The target is a [ribosomal protein bS18]-alanine N-acetyltransferase from Bacillota. The site spans strands, a helix and adjoining loops, and mixes aromatic, aliphatic and charged side chains.

Target sequence: MTNDKENLTLRACSINNLSHLLRIENRCFDNPWTINMLVSEILNQDTHFLCLCKDDEMVGYISLWLVLDNANINNLAIDKPFQNSGYGSYLLNKSIEALKTKNIKEVTLEVRQSNEAALKLYKANGFDIIGVRKDYYIKPTEHAYIMSKRI

Starting design, a 69-residue minibinder with three helices: DDEEKRENQAYFEELKVRAQKIMREGSSILDIFAVKKAHPTMIGLLGAQNPDVPAIQAELEKFAEKVLN

Here is the predicted structure of the unmutated complex.
């Protein structure tokens, strides 16, 4: 049996990836990043914007903003055809392994309290809730959990 | 769509007030992250071509410099 996680590559996103990134962004989020924001993230030295590809097809991406020894998951998306197949955990784990070589000690994120899929993903990968930001999200208004993993 | 524009402006002002409160009261890297995470929604509500977008980004840069220095 062929392992369908074979032929996965994780690499820095580049300007050549913009059209695929924008497509996934628009398919996955109600408030997608603009093309200018995607360019800014790709070019920012303090951001690690990583693309997961299966063969030549983009599966998903993660953006992490690094400040001192801390990283924040700014964005994490898996394209709809690849959702619910373990690619989210794969991308998250491989991205965190890469951060260990950069002297990062803690990874944090914010997430809607109602986002059960994301909460399950992060908890399964060793993230704990460390706080709440009241009414952090809009459309609709919702609290955010602040989650953290020490690495 | 004038009603949608008014609703978006109201949401933008609400989010702006929340972000400014974090920047005024905050002093940690987590607070920098919280403000940055709000930016895509703020920009989406204004429209990417709005002339106020650069000022929003500059405000975060000033806050981050204050916290880190």
């Amino acid at each position: 049996m062929t392992n369908d996680k074979e032929n996965l590559t994780l690499r820095a996103c580049s300007i050549n990836n913009l059209s695929h990134l924008l497509r996934i962004e628009n398919r996955c989020f109600d408030n997608p990043w603009t093309i200018n924001m995607l360019v800014s993230e790709i070019l920012n030295q303090d951001t690690h914007f990583l693309c997961l590809c299966k063969d030549d097809e983009m599966v998903g991406y993660i953006s992490l903003w690094l400040v001192l020894d801390n990283a924040n998951i700014n964005n994490l998306a898996i394209d709809k055809p690849f959702q619910n197949s373990g690619y989210g955990s794969y991308l998250l784990n491989k991205s965190i392994e890469a951060l260990k070589t950069k002297n990062i000690k803690e990874v944090t994120l914010e997430v809607r309290q109602s986002n059960e899929a994301a909460l399950k993903l992060y908890k399964a990968n060793g993230f704990d809730i460390i706080g709440v930001r009241k009414d952090y999200y809009i459309k609709p208004t919702e609290h955010a959990y602040i989650m953290s993993k020490r690495i | 769509d004038d009603e949608e524009k008014r609703e978006n402006q109201a949401y933008f002002e609400e989010l702006k007030v929340r972000a400014q409160k974090i920047m005024r009261e905050g002093s940690s890297i987590l607070d920098i992250f919280a403000v940055k995470k709000a930016h895509p929604t703020m920009i989406g509500l204004l429209g990417a071509q709005n002339p106020d977008v650069p000022a929003i980004q500059a405000e975060l840069e000033k806050f981050a410099e204050k916290v880190l220095n």

Binder helix 1 lies against target loop Asp135–Lys139, helix 2 crosses the strands bearing target Trp65 and Glu110, and helix 3 reaches target Val67 and Leu68. All structures and outcomes here are computed, and none has been confirmed by experiment. Each variant mutates the current lead, the best binder so far.

## Variant 1

The predicted affinity with Pro54→Gln and Gln57→Lys is improved, and both are carried forward. Neither helix 3 position steadily contacts the target before or after, and binder Lys37 loses a hydrogen bond to the target Glu110 backbone. The contacts do not explain the gain.

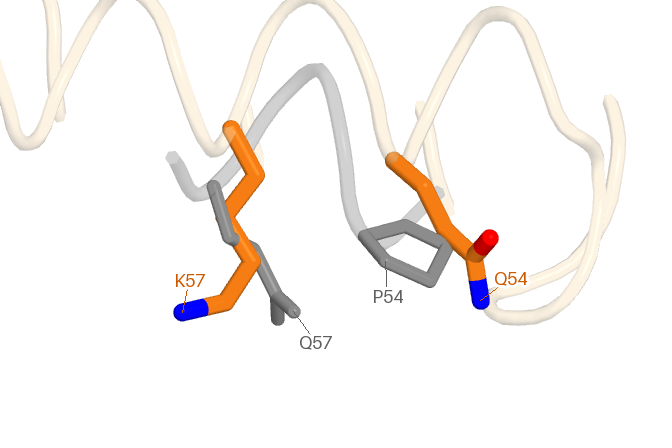
Pro54→Gln and Gln57→Lys, old binder overlaid on the new pose, with old side chains gray, new ones orange and no target residue (otherwise blue) close enough to draw. Only one of the repeated predictions is pictured each time, with dashes for its possible hydrogen bonds; only those that persist from model to model count as bonds in the text.

## Variant 2

Versus the current lead, Ala34→Phe with Lys36→Glu is predicted to bind far worse. In helix 2, Ala34 rests against target Arg133 and Tyr136, and Lys36 against target Trp65. The variant cannot be placed reliably, so crowding by the new ring is only an inference.

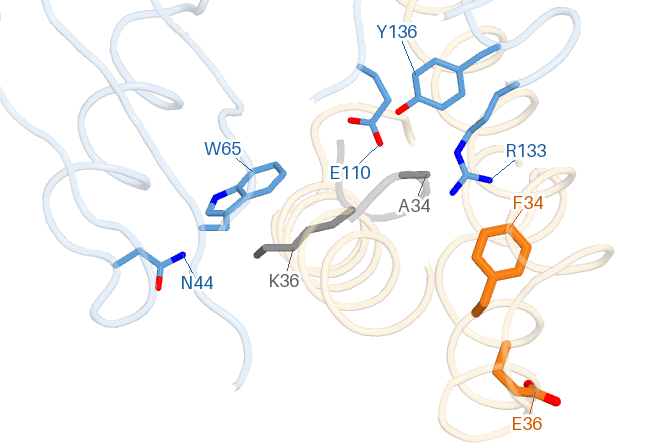
Ala34→Phe and Lys36→Glu on the earlier pose, near target Trp65, Arg133 and Tyr136.

## Variant 3

If Arg18→Glu, Phe33→Tyr and Ala34→Glu are introduced, severe impairment of binding is expected. Arg18 hydrogen-bonds to target Thr141 and the backbone of target Asp135 and Tyr137, while Phe33 sits against target Trp65, Val67 and Asn70–Asn72. Glutamate cannot replace arginine as a donor, but no dependable pose emerges to separate the effects.

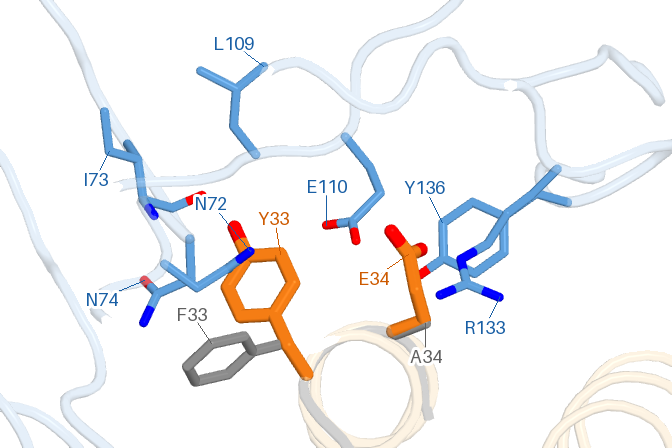
Phe33→Tyr and Ala34→Glu on the earlier pose, near target Asn72, Glu110 and Arg133.

## Variant 4

Modelled affinity with Ala34→Gly and Leu68→Val is severely compromised, and placement becomes uncertain. Glycine may loosen helix 2, and valine may fall short of target Val67 and Leu68, which the binder's leucine reaches.

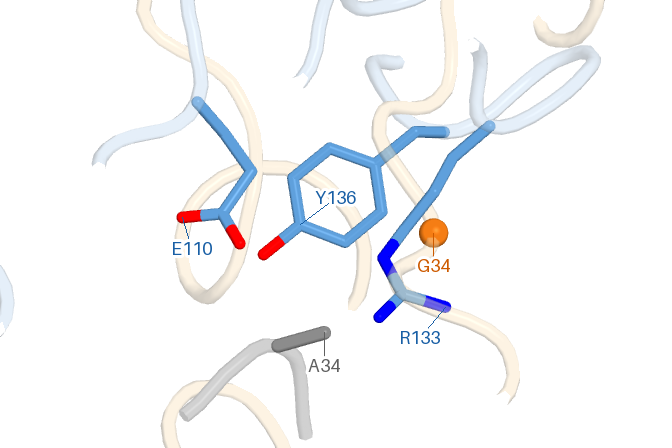
Ala34→Gly on the earlier pose, near target Glu110, Arg133 and Tyr136.

## Variant 5

Against the current lead, Glu14→Arg with Ala34→Arg is computed to bind far worse. Glu14, in helix 1, touches target Ile138. The new contacts are unresolved, although Arg34 would plausibly bring bulk and like charge beside target Arg133.

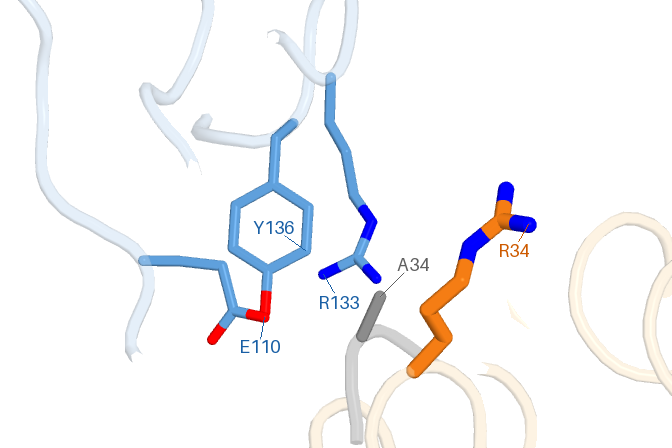
Ala34→Arg with target Glu110, Arg133 and Tyr136.

## Variant 6

Introducing Tyr11→Asp and Ala34→Pro greatly impairs predicted binding, leaving no reliable pose. Tyr11 lies against target Ile138 and Lys139, and the Ala34 backbone hydrogen-bonds to target Tyr136. Aspartate removes aromatic surface, and proline, lacking an amide hydrogen, may disturb the backbone.

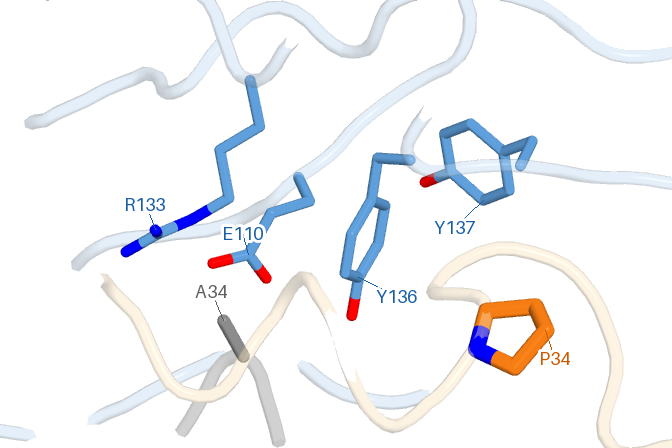
Ala34→Pro on the earlier pose, near target Arg133, Tyr136 and Tyr137.

## Variant 7

Computed affinity with Phe33→Trp and Lys37→Gln is sharply reduced, with no clear binding mode. Lys37 forms a salt bridge with target Glu110 and hydrogen-bonds to target Asn72 and the Ile73 backbone. Glutamine removes the charge, and tryptophan may be too large for the space Phe33 occupies.

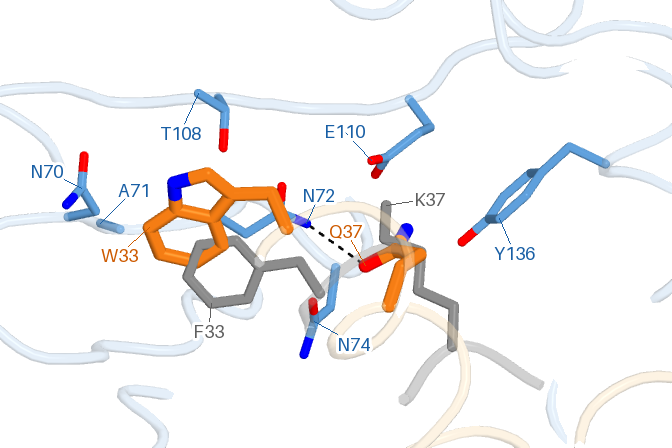
Phe33→Trp and Lys37→Gln with target Asn70, Asn72 and Glu110.

## Variant 8

Versus the current lead, Lys37→Glu is predicted to bind far worse. This mutation alone makes the pose uncertain, probably because attraction to target Glu110 becomes repulsion.

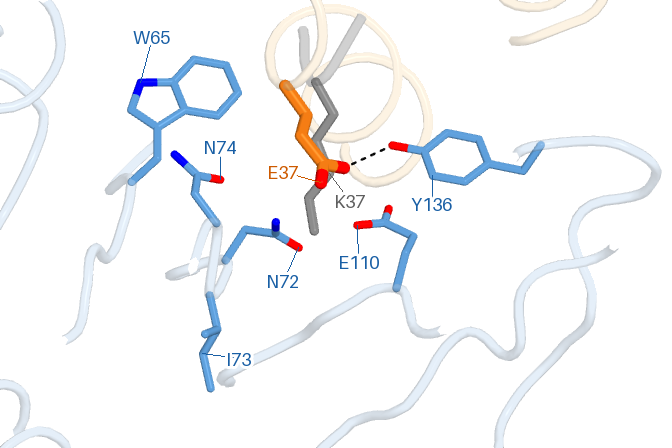
Lys37→Glu with target Asn72, Ile73 and Glu110.

## Variant 9

If Tyr11→His, Phe33→Ser and Lys37→Thr are introduced, a large loss of binding is expected. The variant has no trustworthy placement. Smaller side chains presumably give up packing near target Ile138 and Trp65, along with the salt bridge to target Glu110.

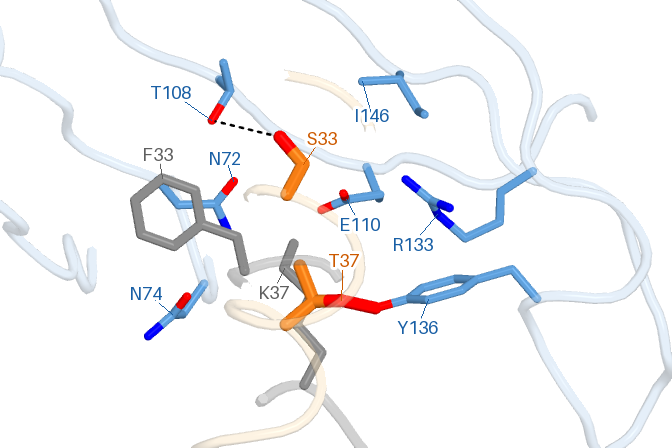
Lys37→Thr and Phe33→Ser with target Asn72, Asn74 and Glu110.

## Variant 10

Predicted affinity with Arg18→Lys and Ala34→Glu is severely compromised, and the pose is unresolved. Lysine keeps the charge but may not reproduce arginine's hydrogen bonds to the target loop, while Glu34 would add bulk and like charge near target Glu110.

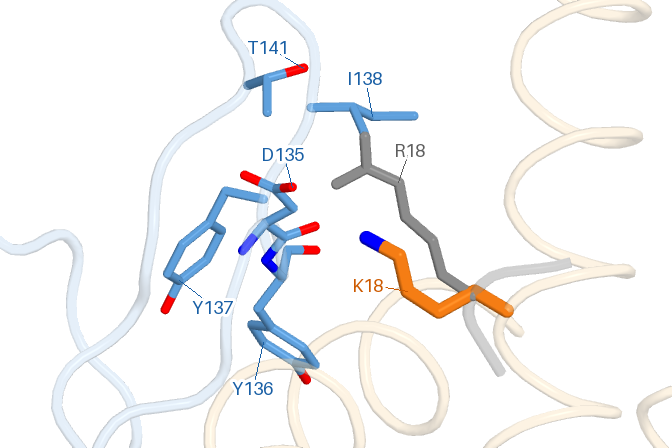
Arg18→Lys on the earlier pose, near target Asp135, Tyr137 and Thr141.

## Variant 11

Relative to the current lead, Phe33→Thr is modelled to bind far worse, with no dependable pose. Small, polar threonine probably cannot cover target Trp65, Val67 and Asn70–Asn72 as the phenyl ring does.

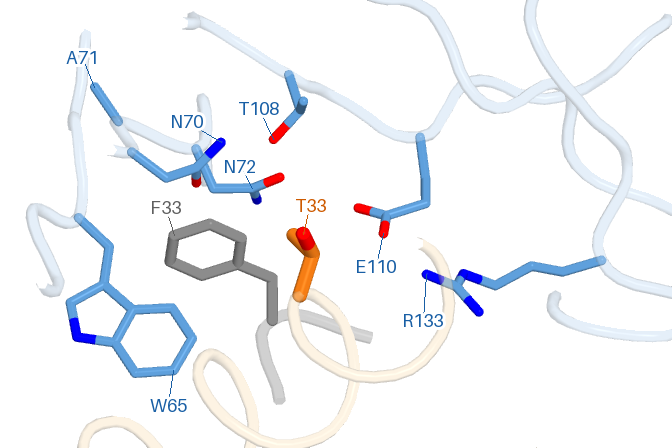
Phe33→Thr with target Trp65, Asn70, Ala71 and Asn72.

## Variant 12

Introducing Glu14→Asp, Arg18→Ile and Lys36→Arg improves predicted binding, and all three enter the current lead. Asp14 still touches target Ile138, and Arg36 target Trp65. Ile18 exchanges arginine's hydrogen bonds for packing against target Tyr136. This nonpolar contact may compensate for the lost bonds, but no mutation is isolated.

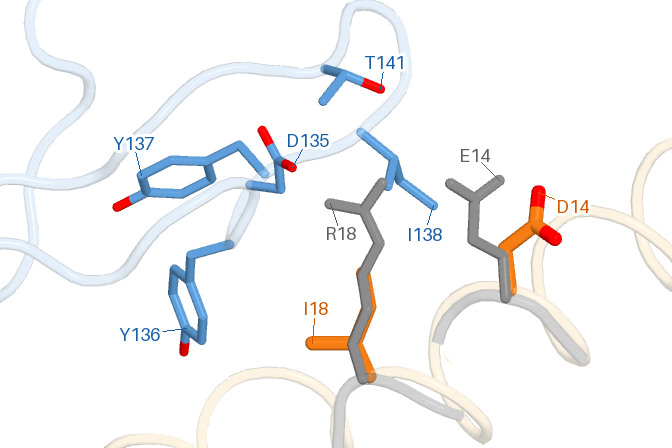
Arg18→Ile and Glu14→Asp with target Asp135, Tyr136 and Ile138.

## Variant 13

Modelled affinity with Leu15→Gln, Ile43→Lys and Gly44→Val is greatly reduced. Gln15 stays against target Ile138, but Lys43 gives up packing against target Asn36 and only grazes target Ser40. Val44 meets target Asn36 and Met37, whereas glycine hardly reaches the target.

Binder Pro40 loses target Met37, and binder Lys37 trades its bond to the target Ile73 backbone for contact with target Asn74. Added bulk may shift helix 2, and the polar replacements may pack less favorably.

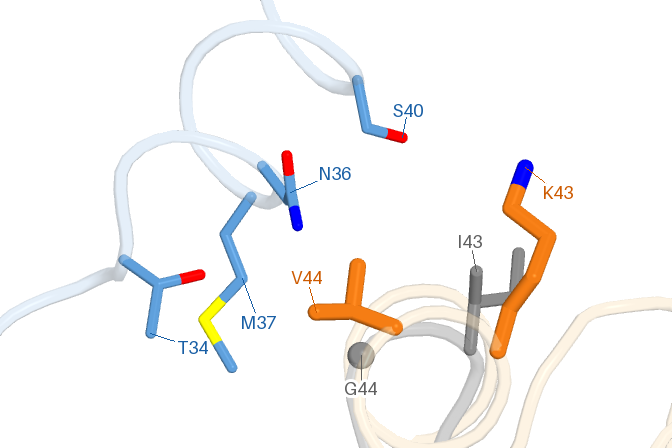
Gly44→Val and Ile43→Lys, old binder overlaid on the new pose, near target Asn36, Met37 and Ser40.

## Variant 14

Versus the current lead, Leu30→Glu is predicted to bind far worse. Leu30 lies against target Thr108, and its backbone hydrogen-bonds to target Arg133. The variant cannot be placed with confidence, perhaps because burying a carboxylate here is costly.

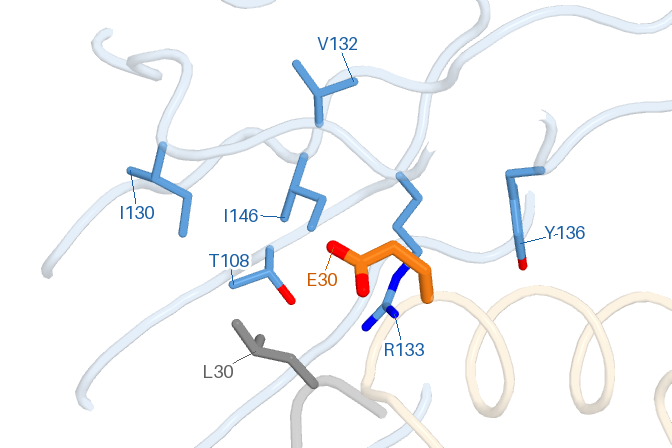
Leu30→Glu on the earlier pose, near target Thr108, Arg133 and Ile146.

## Variant 15

If Ala34→Gln is introduced, severe impairment of binding is expected, and no reliable pose remains. The failure of a neutral replacement on its own suggests that space beside target Arg133 and Tyr136 is limited.

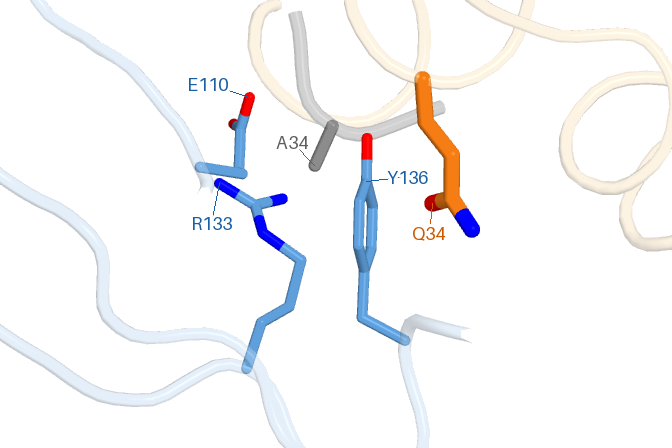
Ala34→Gln with target Glu110, Arg133 and Tyr136.

## Variant 16

Computed affinity with Leu30→Glu, Phe33→Tyr and Arg36→Lys is severely compromised, and placement is uncertain. Leu30→Glu suffices for such a loss in variant 14, so the added hydroxyl and the return to lysine, both near target Trp65, cannot be judged.

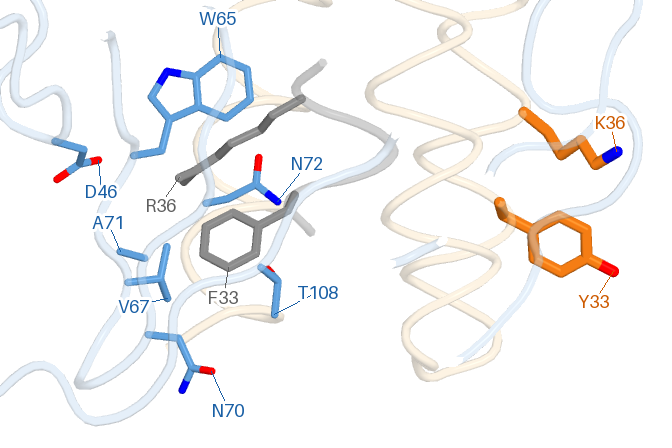
Phe33→Tyr and Arg36→Lys on the earlier pose, near target Trp65, Val67 and Asn72.

## Variant 17

Against the current lead, Pro40→Leu is predicted to bind better and is carried forward. Leu40 keeps proline's contacts with target Trp33, Met37 and Glu41 and adds target Trp65, probably filling this largely nonpolar patch more fully. Binder Lys37 gains contact with target Asn74 but loses its hydrogen bond to target Asn72.

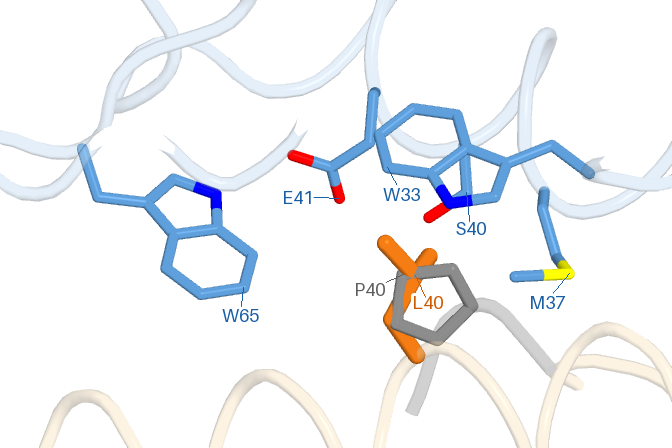
Pro40→Leu with target Trp33, Met37, Glu41 and Trp65.

## Variant 18

Introducing Ile29→Met, Ala34→Glu and Ile43→Phe greatly impairs predicted binding. Met29 retains contact with target Val67, Leu68 and Asn70, while Phe43 keeps target Asn36 and Ser40 and adds Met37. Glu34 gains a salt bridge with target Arg133 but presses against like-charged target Glu110. Binder Leu30 shifts from target Thr108 to Ile146, and binder Ile22 meets target Arg133. Repulsion and crowding may outweigh the new contacts, although the mutations are not separated.

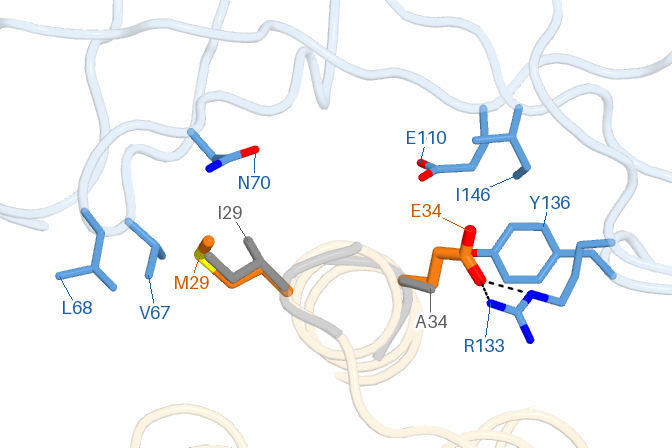
Ala34→Glu and Ile29→Met with target Val67, Leu68, Glu110 and Arg133.

## Final design and target preferences

Variant 17 is the best overall, with a confidently modelled interface and far better predicted binding than the start. It carries Glu14→Asp, Arg18→Ile, Lys36→Arg, Pro40→Leu, Pro54→Gln and Gln57→Lys.

Final sequence: DDEEKRENQAYFEDLKVIAQKIMREGSSILDIFAVRKAHLTMIGLLGAQNPDVQAIKAELEKFAEKVLN

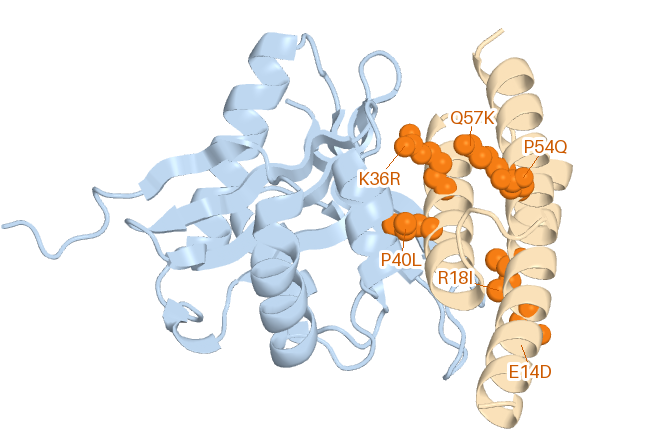
The final complex, target pale blue and binder pale orange, with side chains that differ from the start as orange spheres.

The predictions favor an interface carried by binder helix 2. Single mutations support nonpolar Leu30 against target Thr108, aromatic Phe33 against target Trp65 and Val67, small Ala34 beside target Arg133 and Tyr136, cationic Lys37 opposite target Glu110, and aliphatic Leu40 among target Trp33, Met37 and Trp65.

Support is less direct for binder Tyr11, Leu15 and Ile18 along target loop Tyr136–Lys139, and for binder Arg36 and Ile43, since these positions change only in combinations. The same holds for binder Ile29 and Leu68, which cover target Val67 and Leu68. The salt bridge from binder Asp31 to target Arg133 is untested.

On the binder, the predictions disfavor acidic residues at positions 30 and 37, a small polar residue at 33, and added bulk at 34. Every variant replacing Ala34, even with glycine, or Phe33, even with another aromatic residue, fares far worse, though mostly alongside other mutations.